Edits to a minibinder against a Vibrionaceae lipocalin-like protein

The starting design was a helical minibinder of 65 residues, set against a lipocalin-like domain-containing protein from Vibrionaceae. All structures and outcomes described here were computed, and none was measured.

Target sequence: MKRLLLIAFSVALVACSATEETKVHPKIKVDRSLFSGTWRCATPENSEDNEISYDGKTTYANNGLLNGQALFIIEMPDGSGGFVYEVKINGTWELKHNEVHEYIDSVSVKSFNDASVPFEERFRKAIEETKVSVSTILAIDSKHLTWRSESGAVDSCIRVLE

Starting binder sequence: MSLLEKLRKYLKKFEKDPEYKGIAKLIRMLIEMIKKGGNGEESKKEQRKIMRYVNFVYVFVKYFN

In silico complex, binder last:
Amino acid sequence: MKRLLLIAFSVALVACSATEETKVHPKIKVDRSLFSGTWRCATPENSEDNEISYDGKTTYANNGLLNGQALFIIEMPDGSGGFVYEVKINGTWELKHNEVHEYIDSVSVKSFNDASVPFEERFRKAIEETKVSVSTILAIDSKHLTWRSESGAVDSCIRVLE
Amino acid sequence: MSLLEKLRKYLKKFEKDPEYKGIAKLIRMLIEMIKKGGNGEESKKEQRKIMRYVNFVYVFVKYFN
């Protein structure tokens, strides 16, 4: 049984949100030049379900390299602190019709408080062992990306202009 | 076997080690939340919240078995 921890920064720890299938029929072929670049994906600010949140940026370079960085924050149920990790990844990507395939080469994890430290390596290893992540683009334009992870979670991202 | 039994097993592994105070506290809180929510038709929203935390705990305890 596969864990719900997927490498696309948008979904790994929040994969329990939605399981609704999004219909994209017929297959939509996404232009590679439209997807490439840098996307910021983050848990919506006004969500009341922010027990586990993330905020990250991933750059999908034209030459097929990717790099990403995200903060993951897991708050204790009583709000008394929690766990905070910075995750950085490097790897490669390819686009097949509307599927983004991400292949992870390296992962680093940094802990931001004492509670996070004992599990830093286990968190890094869990991300690294995913190896391949596939996300399906549901909608995309020059500024917005909506896509679905293998866990079924749907996330929206904003292009970063730099 | 059961979710509560798994959480209690993990709590025993961590509760005596000061370095693991954070995860032990989370596991204790989850156990209490599950016990309180076991009164039948409570909010499914609360159950989803509990499971999000449980999935996080599983990431941390992977390879302890």

The binder made most of its contacts through its second and third helices. The second lay along the target loop running from Met76 to Ser80, while the third reached from an acidic patch at target Glu48, Asp49 and Glu51 across the strand residues Ile74, Phe83 and Tyr85. Binder Phe14, in the first helix, and the loop after it met target Pro118 and Phe119, and the binder's tail rested by the target helix carrying Arg122 and Glu129. Each variant was built on the best design so far, the current lead, which at first was this one.

The first variant, Glu19Leu, was predicted to bind worse than the current lead. Glu19, in the loop after the binder's first helix, had rested against target Pro118. Leucine might seem a reasonable partner for a proline ring, but the variant could not be placed reliably on the target. Perhaps this loop position prefers a side chain that is comfortable in water.

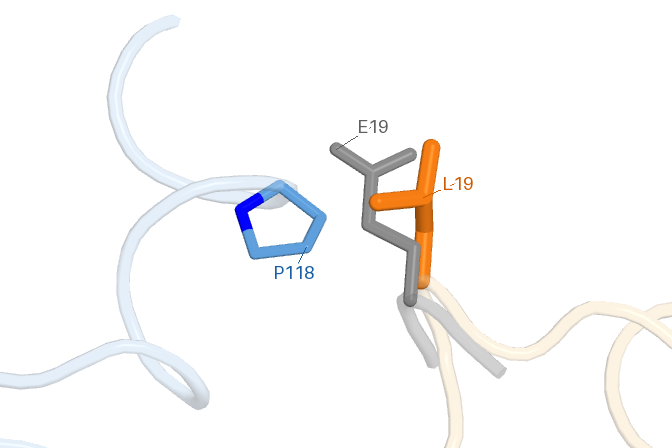
Glu19Leu near target Pro118, with the old side chain in gray, the new one in orange and target residues in blue. Here and below, any dashes link polar atoms that lie close in one sampled model; the discussion ignores those that don't recur across predictions.

There was reason to expect that Glu19Leu/Lys45Arg would make binding much weaker. Lys45, in the binder's third helix, had formed a salt bridge with target Glu48, which arginine could in principle maintain. The drop exceeded that for Glu19Leu alone, but the docking was again uncertain, and no contact could account for the difference.

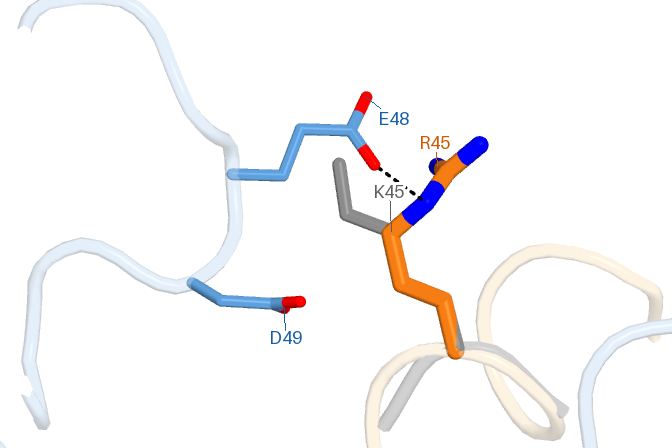
The Lys45Arg edit with target Glu48 and Asp49.

Predicted binding after Tyr53Lys was far worse than that of the current lead. Tyr53, in the middle of the binder's third helix, had nestled among target Glu51, Ile74, Glu75 and Pro77 and made a hydrogen bond to the Glu75 backbone. No trustworthy complex emerged with lysine. Despite the acids nearby, a flexible, charged chain was probably a poor substitute for a broad ring.

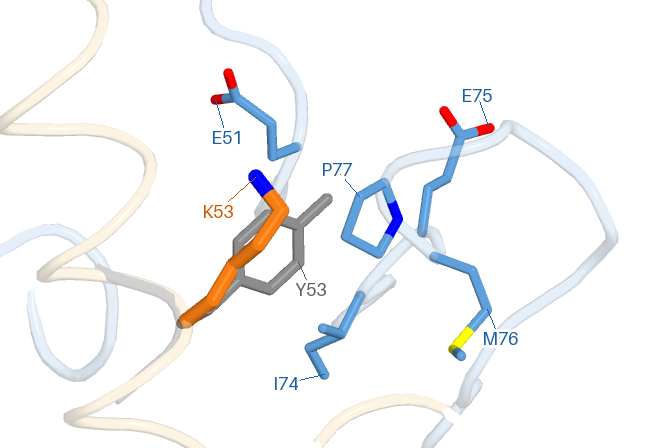
Tyr53Lys laid onto the earlier design's pose, with target Glu51, Ile74, Glu75, Met76 and Pro77.

Next to the current lead, the Lys45Arg/Phe64Pro variant was predicted to bind better. Arg45 kept the salt bridge to target Glu48 and also lay snugly against that residue. In the binder's tail, Phe64 had leaned on target Arg122, whereas Pro64 made a backbone hydrogen bond to target Lys125, and neighbouring Tyr63 gained contact with target Ala126. Proline restricts the backbone and may have settled the tail, but the credit could not be divided between the edits. Both were carried forward.

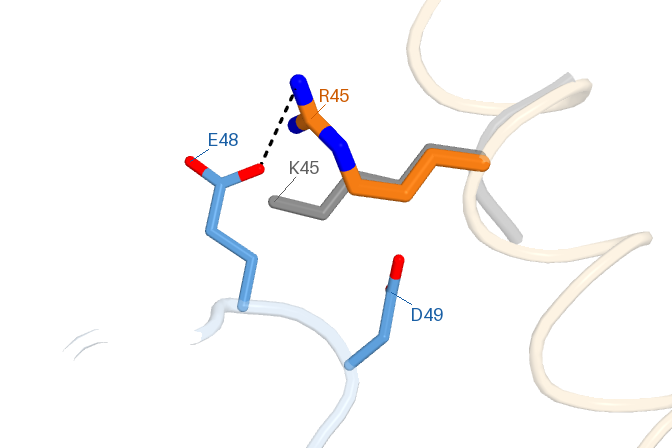
Lys45Arg beside target Glu48 and Asp49.

Where Met29Gly was made, predicted affinity fell sharply. Met29, in the binder's second helix, had covered target Pro77 and Asp78, and without it the binder found no convincing placement. Glycine removes the side chain and also tends to loosen a helix, so either effect could have been responsible.

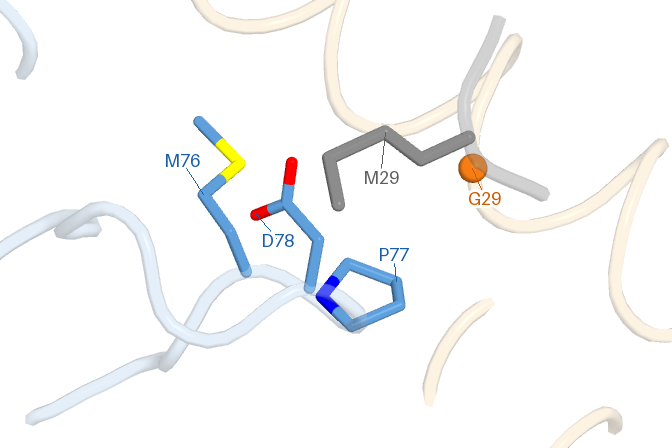
Met29Gly with target Met76, Pro77 and Asp78.

Against the current lead, Arg52His/Phe56Ile came out far worse in the prediction. Both sites are in the binder's third helix. Arg52 had formed salt bridges with target Asp49 and Glu51, while the shorter, mostly neutral histidine only grazed target Ile52. Phe56 had spanned target Leu13, Ile74, Phe83 and Tyr85, whereas isoleucine reached just Ile52 and Ile74. Binder Val59 also lost target Leu4. Charge pairing and hydrophobic coverage were given up together, so neither could be singled out.

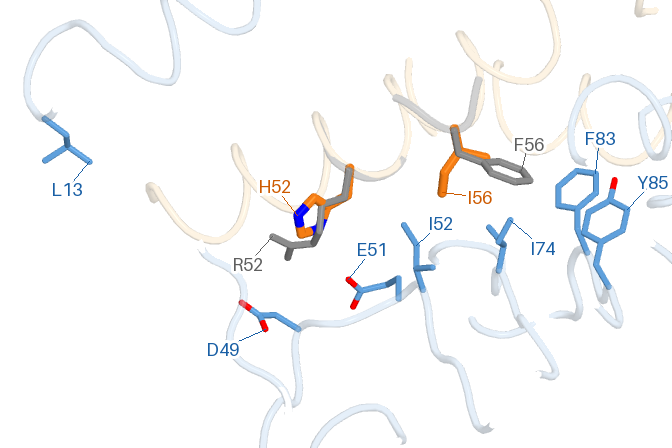
Arg52His/Phe56Ile with target Leu13, Asp49, Glu51, Ile52, Ile74, Phe83 and Tyr85.

The modelling gave reason to expect stronger binding from Gly22Ala. Gly22, early in the binder's second helix, had only brushed target Met76, Phe83 and Ala115. Alanine made firm contact with Phe83 and Ala115, and binder Tyr20 picked up a hydrogen bond to target Arg122. The methyl group seems to have filled a small hydrophobic gap, and it may also have steadied the helix. This variant became the current lead.

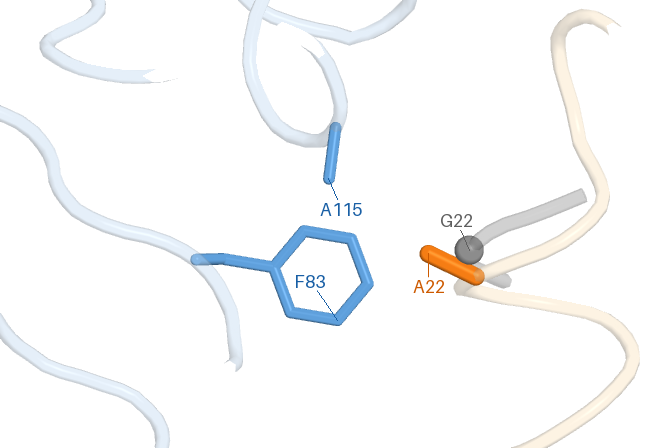
Gly22Ala with target Phe83 and Ala115.

After Tyr53His, computed binding was much poorer than that of the current lead. Histidine retained the hydrogen bond to the target's Glu75 backbone and the contacts with Glu51 and Pro77, but it no longer lay against Ile74 or Glu75. Binder Lys49 gained contact with target Pro77, while binder Lys25 lost its salt bridge to target Asp78. Since the hydrogen bond survived, tyrosine's larger, less polar ring probably mattered in its own right.

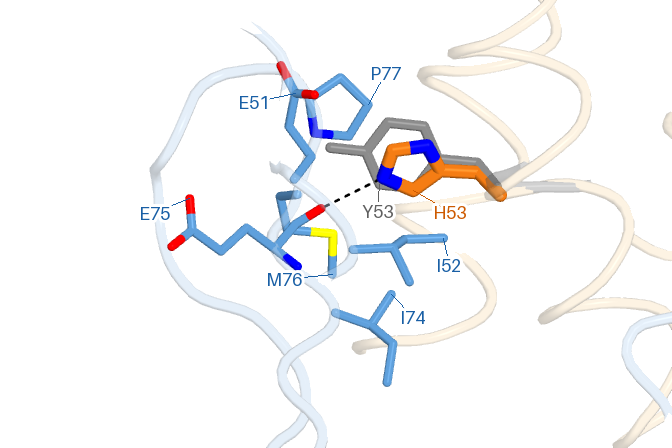
Tyr53His with target Glu51, Ile52, Ile74, Glu75, Met76 and Pro77.

Compared with the current lead, the Lys49Arg variant bound better in the model. Lys49, in the binder's third helix, had simply lain against target Glu51. Arginine formed a salt bridge with it and a hydrogen bond to the target's Pro77 backbone, as its broad guanidinium group can donate in several directions at once. Binder Tyr53 also gained contact with target Ile52. The gain came even though binder Arg45 and Arg52 lost their salt bridges to target Glu48 and Glu51, respectively, suggesting that a charge's placement mattered more than the number of pairs. The edit was kept.

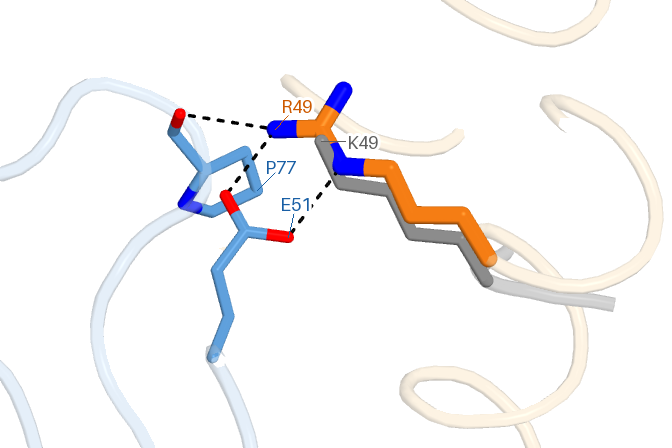
Lys49Arg with target Glu51 and Pro77.

With Phe14Pro/Lys25Tyr, the expected affinity dropped steeply. Binder Phe14 had touched target Phe119. Lys25, in the second helix, had lain along target Met76, with a salt bridge to Asp78 and a hydrogen bond to Ser80. Proline can disrupt a helix and tyrosine cannot supply the positive charge, but the variant's position was too uncertain to tell which mattered.

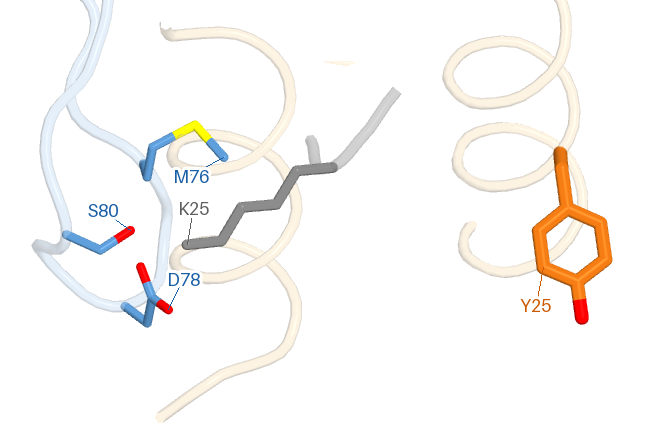
Lys25Tyr laid onto the earlier design's pose, with target Met76, Asp78 and Ser80.

Ile23Ser/Arg48Ala, set against the current lead, was predicted to be far worse. Ile23, in the binder's second helix, had sat against target Phe83 and Phe119, while binder Arg48, in the third, had no persistent partner. The variant gave no dependable complex. Putting a small polar serine by those aromatic rings is the likelier cause, although it was not tested alone.

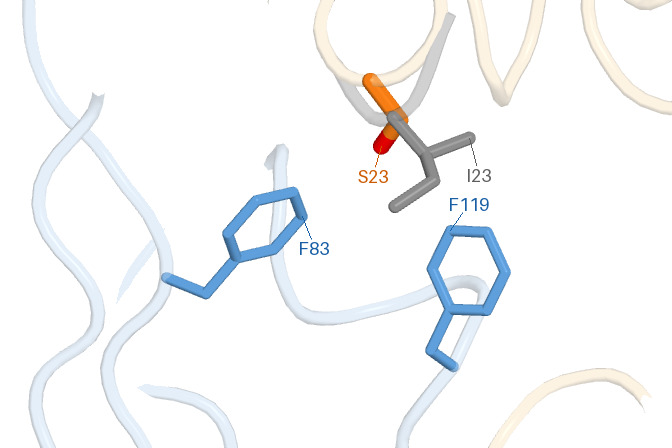
Ile23Ser laid onto the earlier design's pose, with target Phe83 and Phe119.

Much weaker binding was to be expected from Arg49Phe. Phenylalanine at this binder position could offer neither the salt bridge to target Glu51 nor the hydrogen bond to the Pro77 backbone, and the docking became unreliable. Taken with the earlier lysine, this suggested that the site rewards a positive group able to reach both partners.

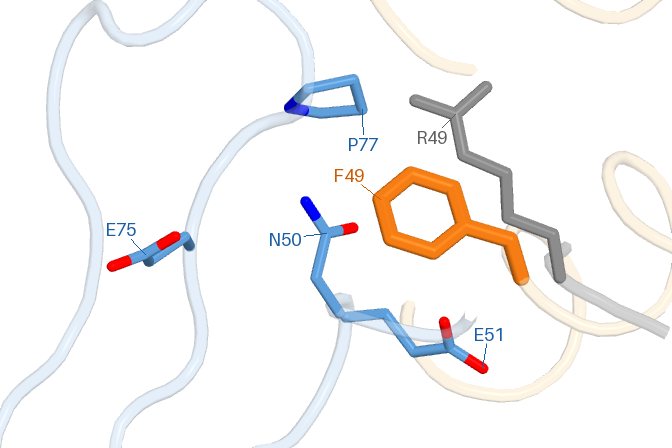
Arg49Phe with target Asn50, Glu51, Glu75 and Pro77.

Modelled binding after Tyr58His was on par with that of the current lead. Tyr58, in the binder's third helix, had only skimmed target Leu4, and histidine had no lasting contact at all. Binder Arg45 came to rest against target Glu48 without evident benefit. Position 58 apparently contributed little, and the lead stayed as it was.

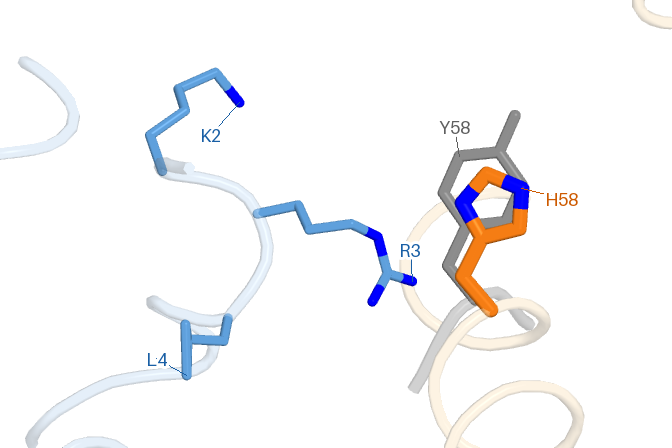
Tyr58His with target Lys2, Arg3 and Leu4.

Beside the current lead, the Tyr20Trp/Phe60Tyr variant was computed to bind far worse. Tyr20, in the binder's loop, had met target Pro118 and Phe119. Phe60, late in the third helix, had lain against target Phe83, Tyr85 and Phe119, with a backbone hydrogen bond to Arg122. Both edits added bulk near Phe119, and one put a hydroxyl into hydrophobic surroundings. Crowding is plausible, but no credible arrangement emerged to confirm it or to separate the edits.

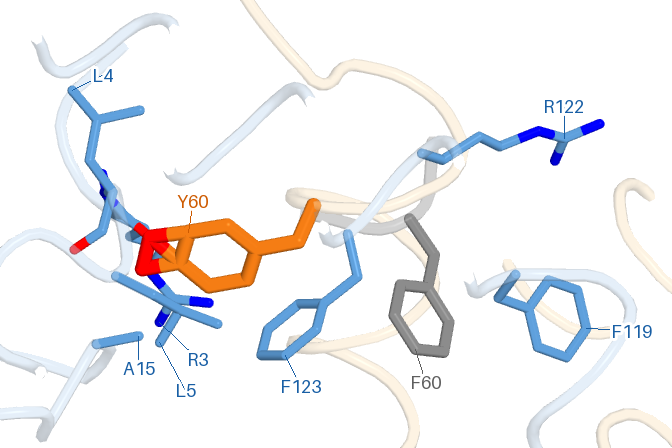
Phe60Tyr with target Arg3, Leu4, Leu5, Ala15, Phe119, Arg122 and Phe123.

Where Phe60Leu was made, predicted affinity climbed. Leucine gave up target Phe83 and Tyr85, kept Phe119 and the backbone hydrogen bond to Arg122, and gained Phe123. Binder Val59 regained target Leu4, while binder Tyr63 lost its hold on target Arg122. The smaller, branched side chain may have fitted better between Phe119 and Phe123, so the site seemed to need hydrophobic shape more than an aromatic ring. This variant became the current lead.

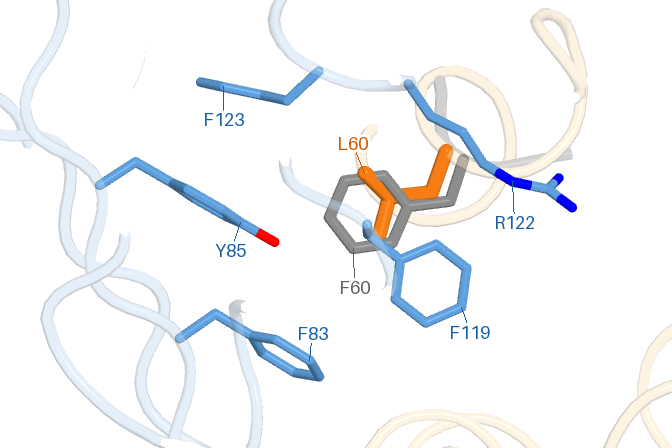
Phe60Leu with target Phe83, Tyr85, Phe119, Arg122 and Phe123.

Tyr53His, tried on this new lead, was predicted to bind worse. Histidine held on to target Glu51, Ile52, Pro77 and the Glu75 backbone hydrogen bond, but again lost the close fit against Ile74 and Glu75. Binder Met29 gained target Met76, and binder Arg49 settled against target Glu51 and Pro77, which may explain why the penalty was milder than before.

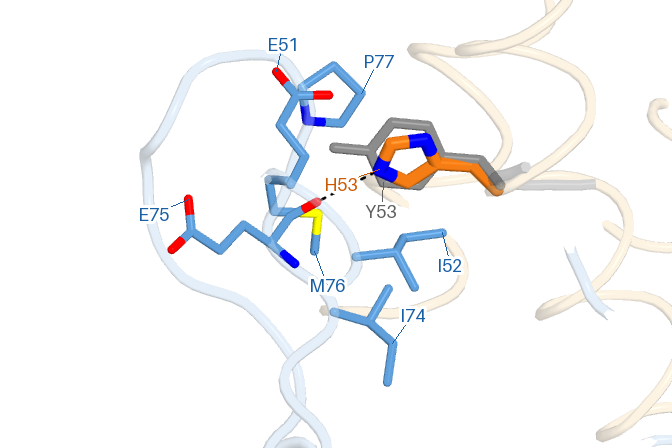
Tyr53His among target Glu51, Ile52, Ile74, Glu75, Met76 and Pro77.

There was reason to expect Tyr53His/Tyr63Phe to weaken binding greatly. His53 showed the same deficit. In the binder's tail, Phe63 kept tyrosine's contacts with target Lys125, Ala126 and Glu129 and added contact and a backbone hydrogen bond with Arg122, while binder Val59 lost target Leu4. Removing the hydroxyl seemed to deepen the loss seen with His53 alone, though the contacts did not clearly show why.

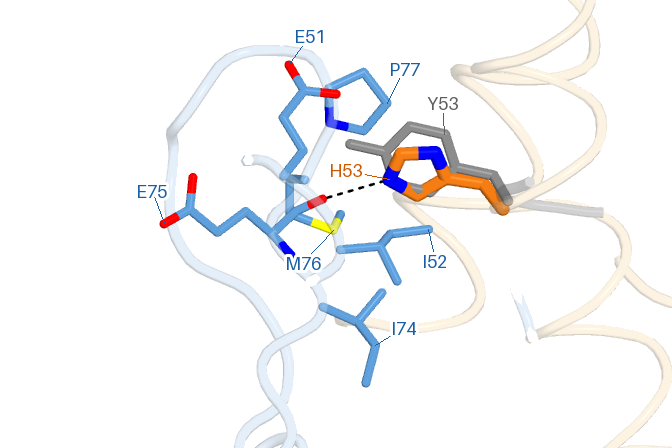
The Tyr53His edit with target Glu51, Ile52, Ile74, Glu75, Met76 and Pro77.

Predicted binding after Tyr53His/Val59Met fell far below that of the current lead. His53 once more fell short of target Ile74. In the binder's third helix, Val59 had touched target Leu4 and Phe123, whereas methionine reached Leu5, Leu13, Phe123 and Ala126. Binder Asn55 and Phe56 gained target Leu4 and Phe123, respectively, but binder Lys25 lost its salt bridge to target Asp78. The longer side chain may have shifted the binder, and its extra contacts did not rescue His53.

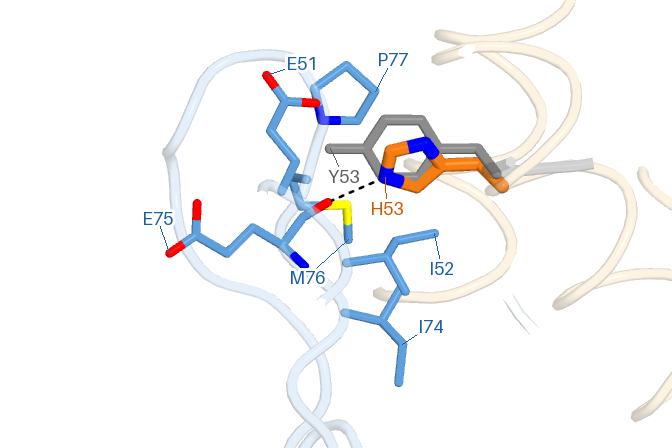
Tyr53His shown with target Glu51, Ile52, Ile74, Glu75, Met76 and Pro77.

The best design overall was therefore Gly22Ala/Lys45Arg/Lys49Arg/Phe60Leu/Phe64Pro. It was predicted to bind far better than the start, with a confidently modelled interface, although binder Lys13 sat close to the like charge of target Arg122.

Final binder sequence: MSLLEKLRKYLKKFEKDPEYKAIAKLIRMLIEMIKKGGNGEESKREQRRIMRYVNFVYVLVKYPN

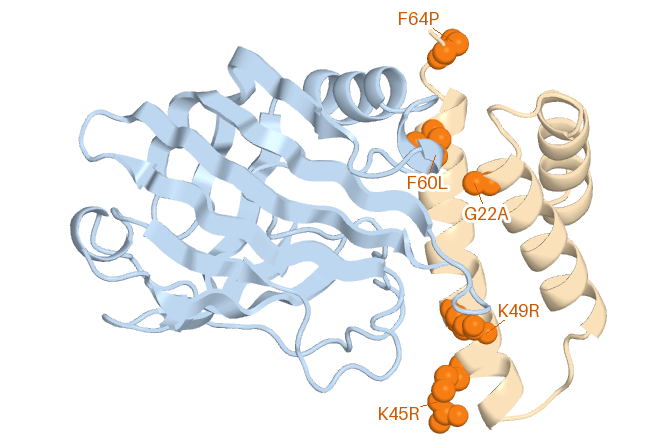
The whole final complex, with the target in pale blue, the binder in pale orange and side chains that differ from the start as orange spheres.

For this target, the predictions favor a closely fitted hydrophobic centre. The best-supported requirement is tyrosine at binder position 53, covering target Ile74 while hydrogen bonding to the Glu75 backbone. Around it they favor a small alanine at 22 against target Phe83 and Ala115, methionine at 29 over target Pro77, and leucine at 60 against target Phe119 and Phe123. Binder Ile23 and Phe56 appear worth keeping too, although they were changed only in pairs.

At the acidic edge, the predictions favor arginine at binder position 49, linking target Glu51 to the Pro77 backbone. Binder Lys25 and Arg52 plausibly help by pairing with target Asp78 and Asp49. Arg45 and Pro64 are supported only as a pair, and position 58 tolerated histidine. The changes to avoid are lysine or histidine at 53, glycine at 29, phenylalanine at 49, leucine at 19 and, less certainly, added bulk around target Phe119.